Interviewer: What is the target?

Designer: A pyrimidine/purine nucleoside phosphorylase from Nitrosomonadales, possibly a single domain of it. Every structure and binding effect here comes from prediction rather than measurement.

Interviewer: The target sequence is: MSQFDNVSVVKKANVFFDGKCVSHSVLFPDGTRKTVGVIMPGSQLTFNIDAPELMEITSGTCQVKIAGDTAAKTYTAGMQFNVAANSSFEIHAQDAVNYVCSFG

The starting design, an 82-residue minibinder, is: MSSEEIREEVETLLEEMESYVRQGNRAALEALEEELNEVFKELREEVERLPESEEARREREALLEYLRALVRVEKEYLGYDF

Co-folded model of the target and the binder:
């Protein structure tokens, strides 16, 4: 999917990790929210979550280690991973990584 | 580490984080990020170590509430809603 149609974009960006991760919330007509974001090249970030999330990589290359796994895996455009509730993942961005995050 | 030791560690961290929130001290909160990640990991691992029994259910639920509290501080104060 290359674009979202008929959505509202929240004007204020979400800025994390001193600007290493930036996203915008996208609000769908059915009331759901996703985020569309970028992780800056060379970033090594840890995300702690409470509700389940689906991460879709839309551009770039990263290594992701989900809590409980023995090794990181490489993700590129078109790949995705699920993170269970009350879990975490580490992500290393080799270049600018674009993503879509879905909640719940 | 025992569940009691983990609870004390989490309570101390949450109190410190809440104090910095009240002060508006974002820099101090960001400086705690590595400690938060370590405590979160320890807490999650303790939840996984608990037996799947009714006797452990209340303990598991209590630990999960601490996990959610840590995430809530990140989301509400640091804007960590990626």
């Amino acid at each position: 999917m290359s674009q979202f149609d008929n959505v509202s974009v929240v004007k204020k960006a979400n800025v994390f990790f001193d600007g290493k991760c930036v996203s915008h919330s996208v609000l769908f007509p059915d009331g759901t929210r996703k985020t569309v974001g970028v992780i800056m090249p060379g970033s090594q970030l840890t995300f702690n979550i409470d509700a389940p999330e689906l991460m879709e990589i839309t551009s770039g290359t990263c290594q992701v280690k989900i809590a409980g796994d023995t090794a990181a895996k490489t993700y590129t455009a078109g790949m995705q991973f699920n993170v269970a509730a009350n879990s975490s993942f580490e992500i290393h961005a080799q270049d600018a990584v674009n993503y879509v995050c879905s909640f719940g | 580490m025992s569940s009691e030791e983990i609870r004390e560690e989490v309570e101390t961290l949450l109190e410190e984080m809440e104090s910095y929130v009240r002060q508006g001290n974002r820099a101090a909160l960001e400086a705690l990020e590595e400690e938060l990640n370590e405590v979160f990991k320890e807490l999650r691992e303790e939840v996984e170590r608990l037996p799947e029994s009714e006797e452990a259910r209340r303990e598991r639920e209590a630990l999960l509430e601490y996990l959610r509290a840590l995430v809530r501080v990140e989301k509400e104060y640091l804007g960590y809603d990626f």

Where does it sit?

Designer: On a site made mostly of strands. The target offers aromatic residues such as F16, F17 and F47, a polar patch around N48, N86 and S87, and acidic D50 and E53. The binder approaches with helices 2 and 3 and its terminal loop.

Interviewer: The first mutant swaps F to Y at position 40, R to Y at 44 and V to L at 71. What do the originals touch?

Designer: In helix 2, F40 rests on target N48 and N86 to S88, and R44 on target A67 and S87. In helix 3, V71 meets target N48 to D50. Predicted binding is greatly reduced, with no reliable pose. The new side chains may crowd the polar patch.

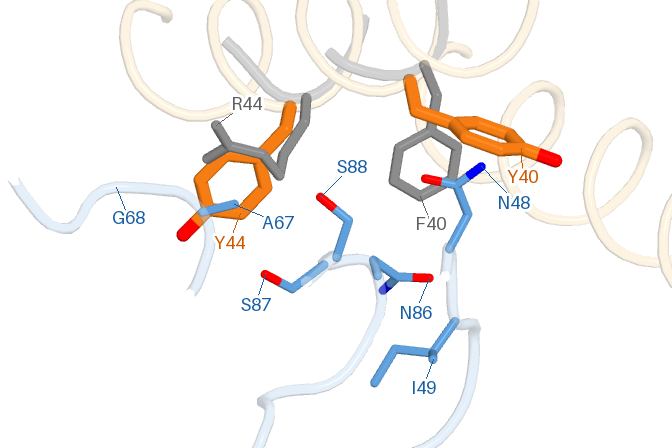
F to Y at 40 and R to Y at 44, overlaid on the earlier pose near target N48 and S87, with old side chains gray, new ones orange and target residues blue. Throughout, dashed lines are the polar contacts of just the one model drawn; the discussion ignores those that don't recur across predictions.

Interviewer: What about E to D at 30, L to F at 67 and R to K at 68?

Designer: E30 has no lasting contact, L67 grazes target N86, and R68 grazes target D50 and N86. The set is predicted to be neutral. F67 covers target N86 and S87 while binder F40 loses them, so one ring may simply stand in for another.

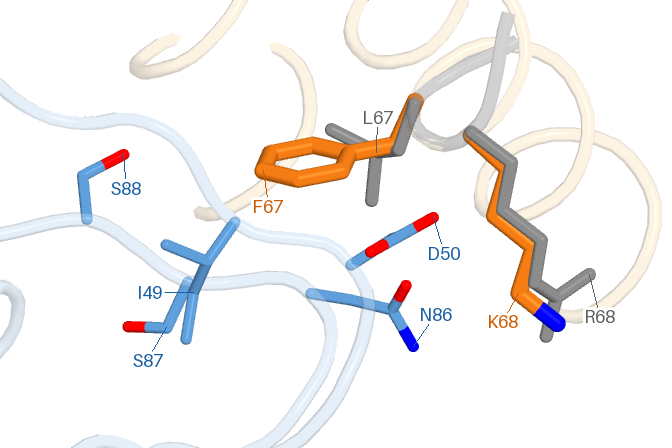
L to F at 67 and R to K at 68, beside target D50, N86 and S87.

Interviewer: And E to D at 33, F to D at 40 and K to R at 75?

Designer: E33 touches target F17, F40 covers the polar patch, and K75 forms a salt bridge with target D50. Predicted affinity falls sharply, and the placement is uncertain. Replacing a broad ring with a small charge that is costly to bury could be responsible.

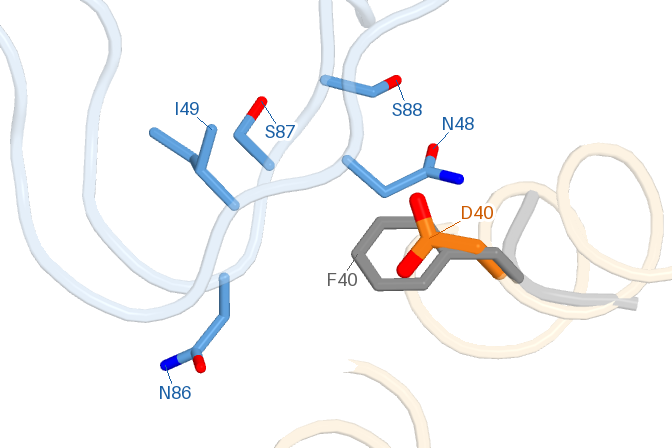
F to D at 40, overlaid on the earlier pose near target N48 and N86.

Interviewer: Take L to A at 43, Y to Q at 80 and F to H at 82.

Designer: L43 doesn't engage the target. In the loop, Y80 lies against target F16 and F17. F82 sits among target F16, F47, I49, E53, F89 and C101, its backbone hydrogen-bonded to target T35. This mutant is predicted to bind more tightly and becomes the best design so far.

H82 still meets target F47 and C101, hydrogen-bonds to E53, and adds backbone bonds to S23 and Y99. Q80 keeps target F17, binder D81 takes up target F16, and binder G79 pairs its backbone with target F17. Histidine plausibly suits a pocket that is both greasy and acidic, though no swap is tested alone.

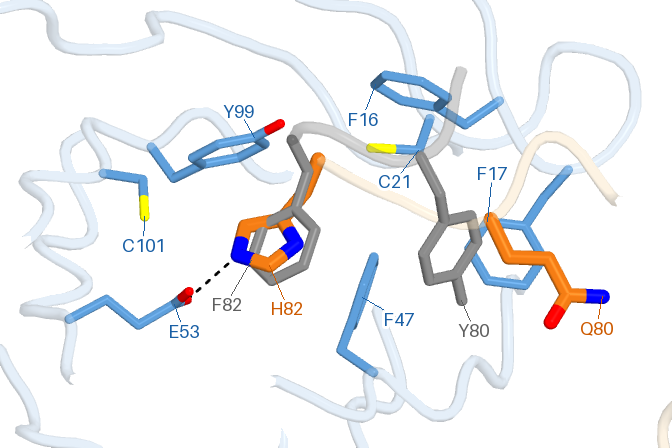
F to H at 82 and Y to Q at 80, with target F17, F47, E53 and Y99.

Interviewer: On that design, how about E to S at 33, E to K at 35 and E to A at 48?

Designer: All lie in helix 2, and only E33 even brushes the target, at F17. Predicted binding is improved, so these swaps carry forward. None of the new residues holds a contact. Binder R68 settles against target D50, while binder K75 loses its salt bridge there. The contacts don't explain the gain, but less negative charge might help near an acidic site.

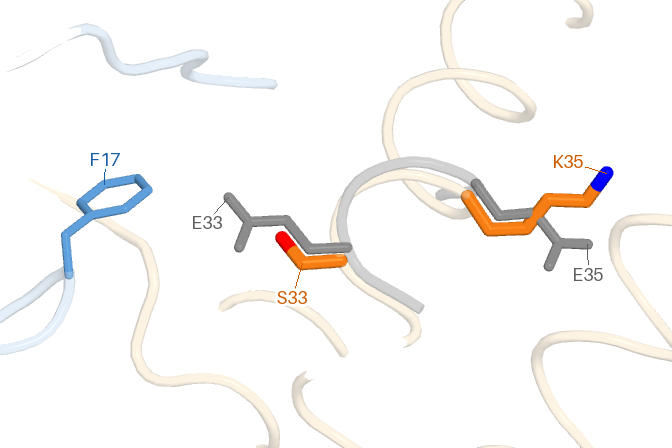
E to S at 33 and E to K at 35, with target F17.

Interviewer: Next comes F to I at 40, V to Y at 71 and G to S at 79.

Designer: F40 and V71 both adjoin target N48, and G79 skims target V15 to F17. The swaps are predicted to be strongly deleterious, leaving no trustworthy pose. Tyrosine may be too big for valine's space, and isoleucine lacks phenylalanine's flat face.

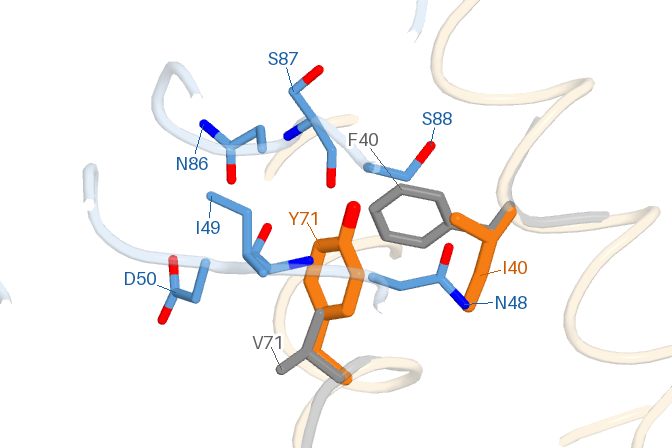
V to Y at 71 and F to I at 40, overlaid on the earlier pose near target N48 to D50.

Interviewer: What of N to S at 37, G to Y at 79 and D to I at 81?

Designer: N37 touches target T46 and hydrogen-bonds to target N48, G79 lies by target F17, and D81 leans on target F16. The mutant is predicted to bind far more weakly, with its position unresolved. Serine may not reach target N48, and the loop may need glycine's flexibility.

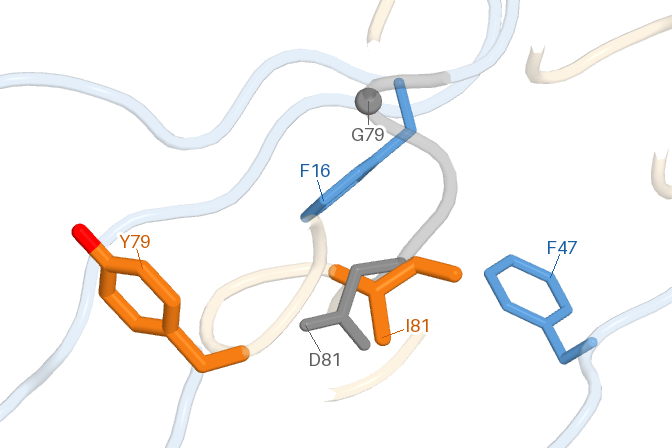
D to I at 81 and G to Y at 79, with target F16 and F47.

Interviewer: Suppose we swap R to I at 44, L to I at 64 and Q to K at 80.

Designer: R44 reaches target A67 and S87, L64 meets target N86, and Q80 meets target F17. Predicted affinity drops steeply, and no convincing complex forms. Isoleucine lacks arginine's reach, and its branching near the backbone may suit both helices less well.

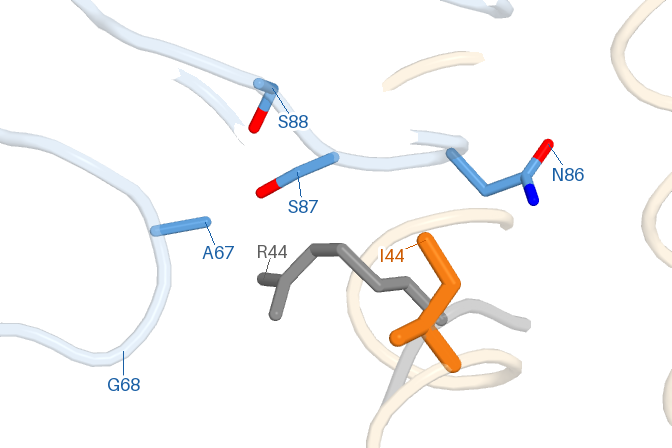
R to I at 44, overlaid on the earlier pose near target A67 and S87.

Interviewer: And L to K at 67, E to K at 74 and Q to A at 80?

Designer: L67 grazes target N86, E74 in helix 3 hydrogen-bonds to target N48, and Q80 contacts target F17. Together the swaps are predicted to weaken binding greatly, without a dependable pose. Lysine cannot accept a hydrogen bond from target N48, which may matter.

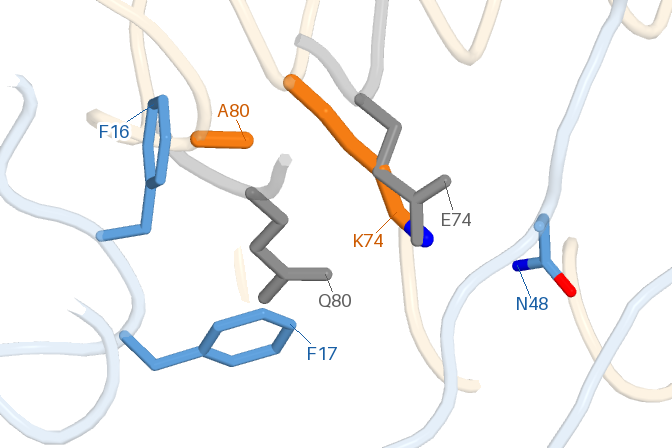
Q to A at 80 and E to K at 74, overlaid on the earlier pose near target F17 and N48.

Interviewer: How about F to Q at 40, E to N at 74 and Q to L at 80?

Designer: F40 and E74 share target N48, with Q80 on target F17. Predicted binding is much reduced, and the docking is doubtful. The ring is gone, and asparagine may be too short to reach from position 74.

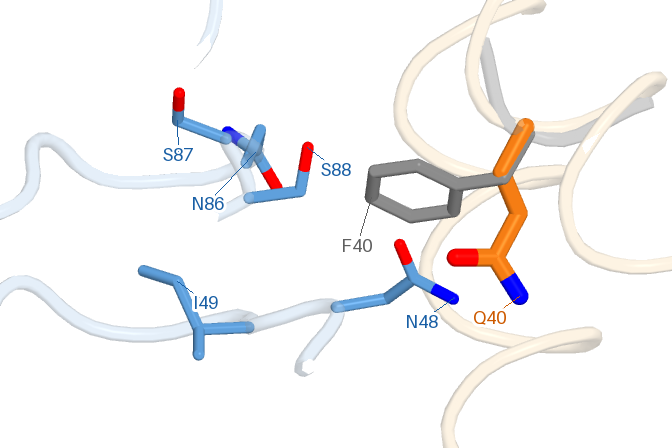
F to Q at 40, overlaid on the earlier pose near target N48, N86 and S87.

Interviewer: Then E to Q at 16, Y to S at 66 and E to Q at 74?

Designer: Of these, only E74 engages the target, through N48. Predicted affinity rises, making this the best design so far. Q74 preserves both the packing and the hydrogen bond, and binder H82's backbone bond to target S23 shows up again. Glutamine offers the same reach without the charge, a plausible advantage, though the other swaps may contribute.

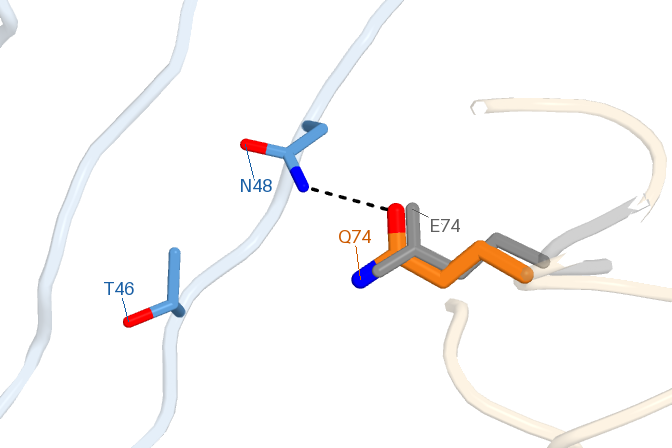
E to Q at 74, beside target T46 and N48.

Interviewer: From there, what about S to V at 19, V to A at 21 and V to A at 73?

Designer: These positions, in helices 1 and 3, stay clear of the target. Predicted binding is essentially unchanged, and the swaps aren't kept. The replacements add no contacts, which probably explains it.

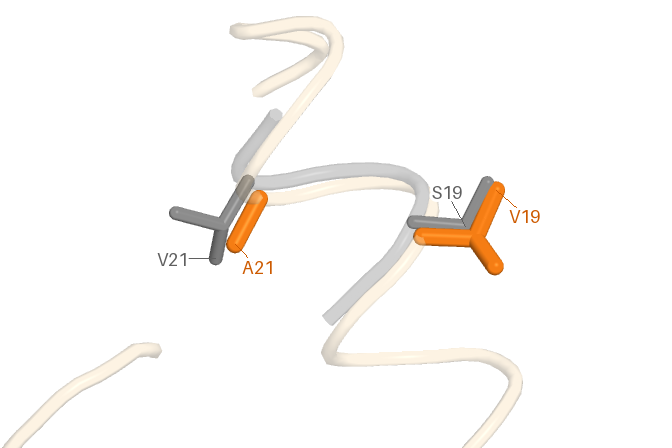
S to V at 19 and V to A at 21, with no target residue near enough to draw.

Interviewer: And E to A at 15, V to M at 39 and E to A at 46?

Designer: None has a regular target partner. The combination is predicted to be neutral and is set aside. A little extra packing appears elsewhere, including binder F40 against target S88. Removing negative charge is apparently no guarantee of a gain.

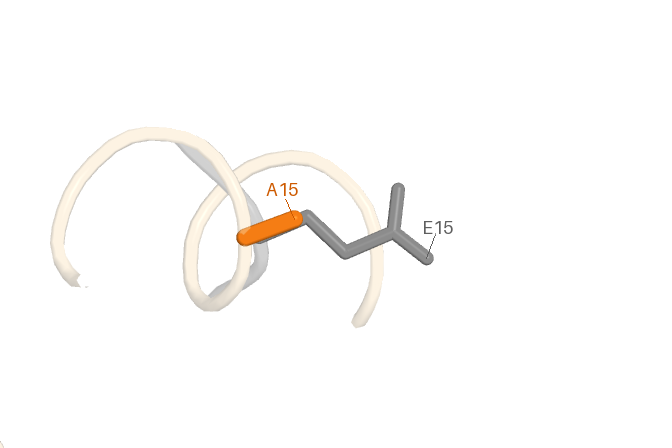
E to A at 15, with no target residue near enough to draw.

Interviewer: Consider F to H at 40, R to Q at 44 and D to K at 81.

Designer: F40 spans target N48, N86 and S87, R44 touches target A67 and S87, and D81 touches target F16. This mutant is predicted to bind much more weakly. Q44 hydrogen-bonds to target S87 and S88, and K81 retains target F16. But H40 keeps only target N48, and binder G79 loses its backbone pairing. The new bonds seemingly cannot repay those losses.

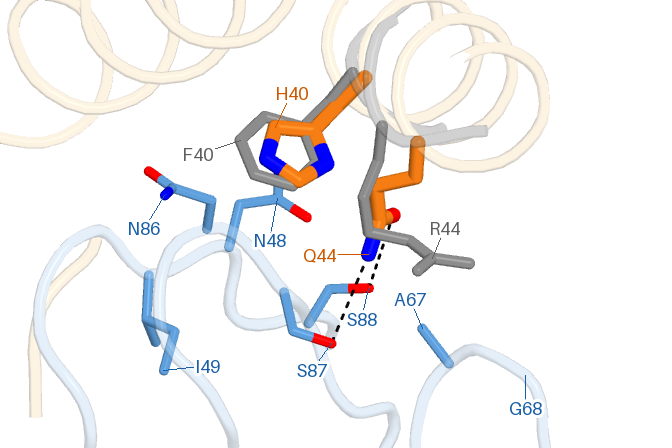
R to Q at 44 and F to H at 40, near target N48, S87 and S88.

Interviewer: What about L to P at 36, N to Y at 37 and R to L at 44?

Designer: L36 brushes target N48, N37 hydrogen-bonds to it, and R44 meets target A67 and S87. Predicted affinity falls a long way, with no credible pose. Proline probably distorts helix 2 just where it faces target N48.

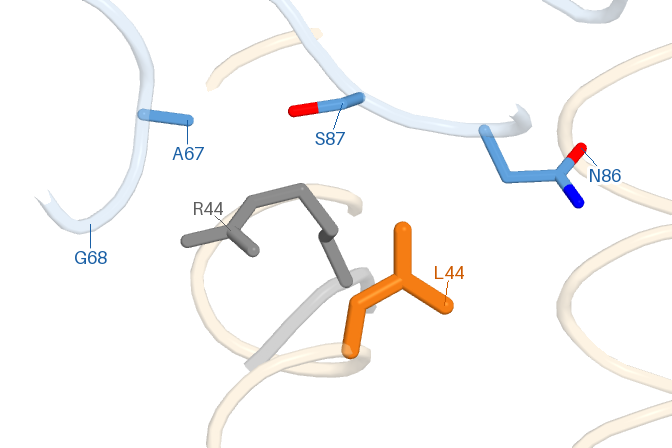
R to L at 44, overlaid on the earlier pose near target A67 and S87.

Interviewer: And E to A at 4, V to G at 39 and Q to Y at 80?

Designer: Only Q80 touches the target, at F17. The set is predicted to be highly deleterious. Y80 retains that contact and binder R26 gains a salt bridge to target D18, while binder Q74 loses its packing against target N48. Those shifts hardly explain so large a drop, but glycine may destabilize helix 2.

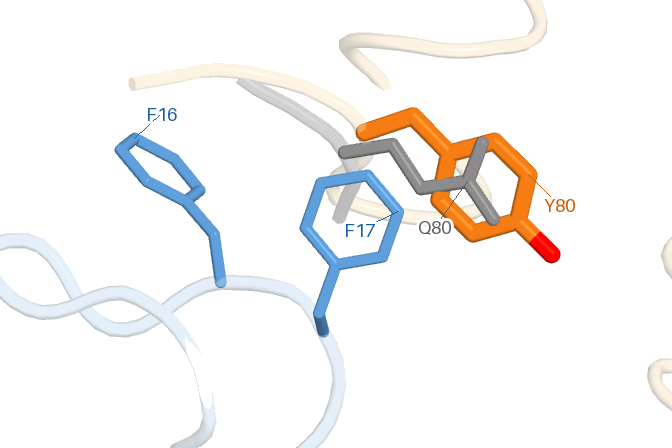
Q to Y at 80, beside target F16 and F17.

Interviewer: Take L to P at 64, G to A at 79 and H to N at 82.

Designer: L64 meets target N86, G79 pairs with target F17's backbone, and H82 occupies the pocket by target E53. These swaps are predicted to weaken binding severely, and the pose is unreliable. Proline could break helix 3, and asparagine may underfill the pocket.

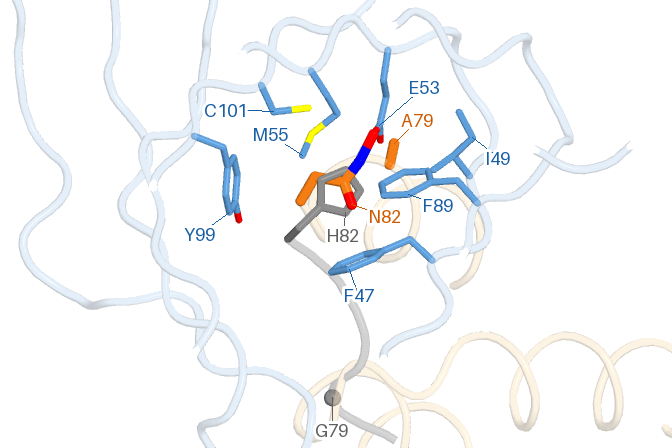
H to N at 82 and G to A at 79, with target F47, E53 and Y99.

Interviewer: How about S to N at 33, Q to R at 74 and Q to Y at 80?

Designer: S33 has no partner, Q74 bonds to target N48, and Q80 rests on target F17. Predicted binding is heavily reduced, with no settled placement. Arginine, like lysine earlier, is long and cannot accept a hydrogen bond, so it may pair poorly with target N48.

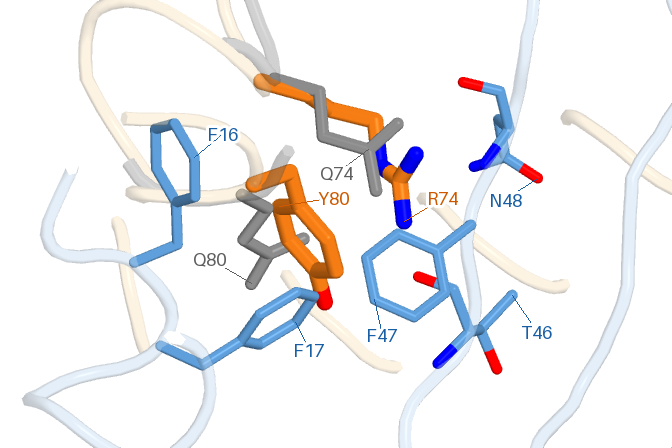
Q to Y at 80 and Q to R at 74, overlaid on the earlier pose near target F17 and N48.

Interviewer: And F to H at 40, L to Y at 67 and G to A at 79?

Designer: F40 covers the polar patch, L67 grazes target N86, and G79 pairs with target F17. Predicted affinity falls markedly. A79 keeps the pairing, and Y67 hydrogen-bonds to target N48 and the backbone of target I49 and S87. Yet H40 loses its hold, and binder N37, V71 and Q74 all lose packing. Tyrosine may wedge in at its neighbors' expense.

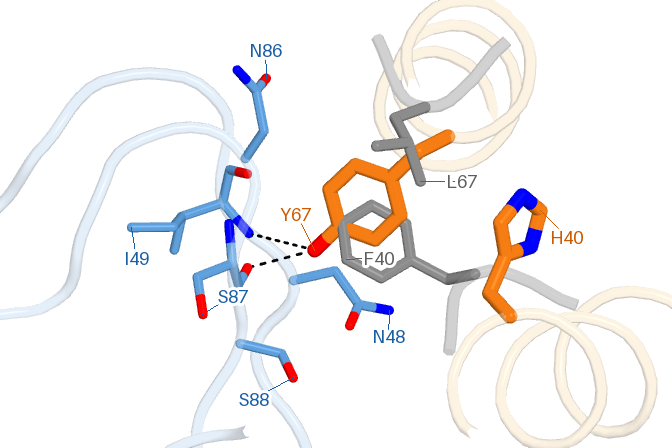
L to Y at 67 and F to H at 40, near target N48, I49, N86 and S87.

Interviewer: Which design is best overall?

Designer: The one carrying Q16, S33, K35, A43, A48, S66, Q74, Q80 and H82. It is predicted to bind far more tightly than the start, with a confidently modelled interface.

Its sequence is: MSSEEIREEVETLLEQMESYVRQGNRAALEALSEKLNEVFKEAREEVARLPESEEARREREALLESLRALVRVQKEYLGQDH

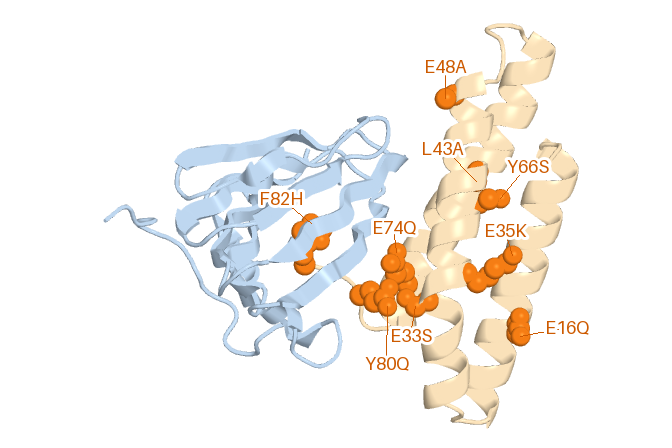
The final complex, with the target pale blue, the binder pale orange and side chains that differ from the start as orange spheres.

Interviewer: So what does this target want from a binder?

Designer: The predictions favor surrounding target N48 with hydrogen-bonding amides at binder positions 37 and 74, phenylalanine at 40 and compact valine at 71. Long R44 and hydrophobic L64 extend the contact to target A67, S87 and N86. In the loop, they favor G79, Q80 and D81 along target F16 and F17, with H82 combining ring packing and a hydrogen bond to target E53.

They disfavor replacing F40 or R44, positive charge at 74, bulk at 71, and proline or glycine within the helices. Because swaps come in groups, each preference is an inference. New hydrogen bonds that cost established packing are also predicted to be a poor trade.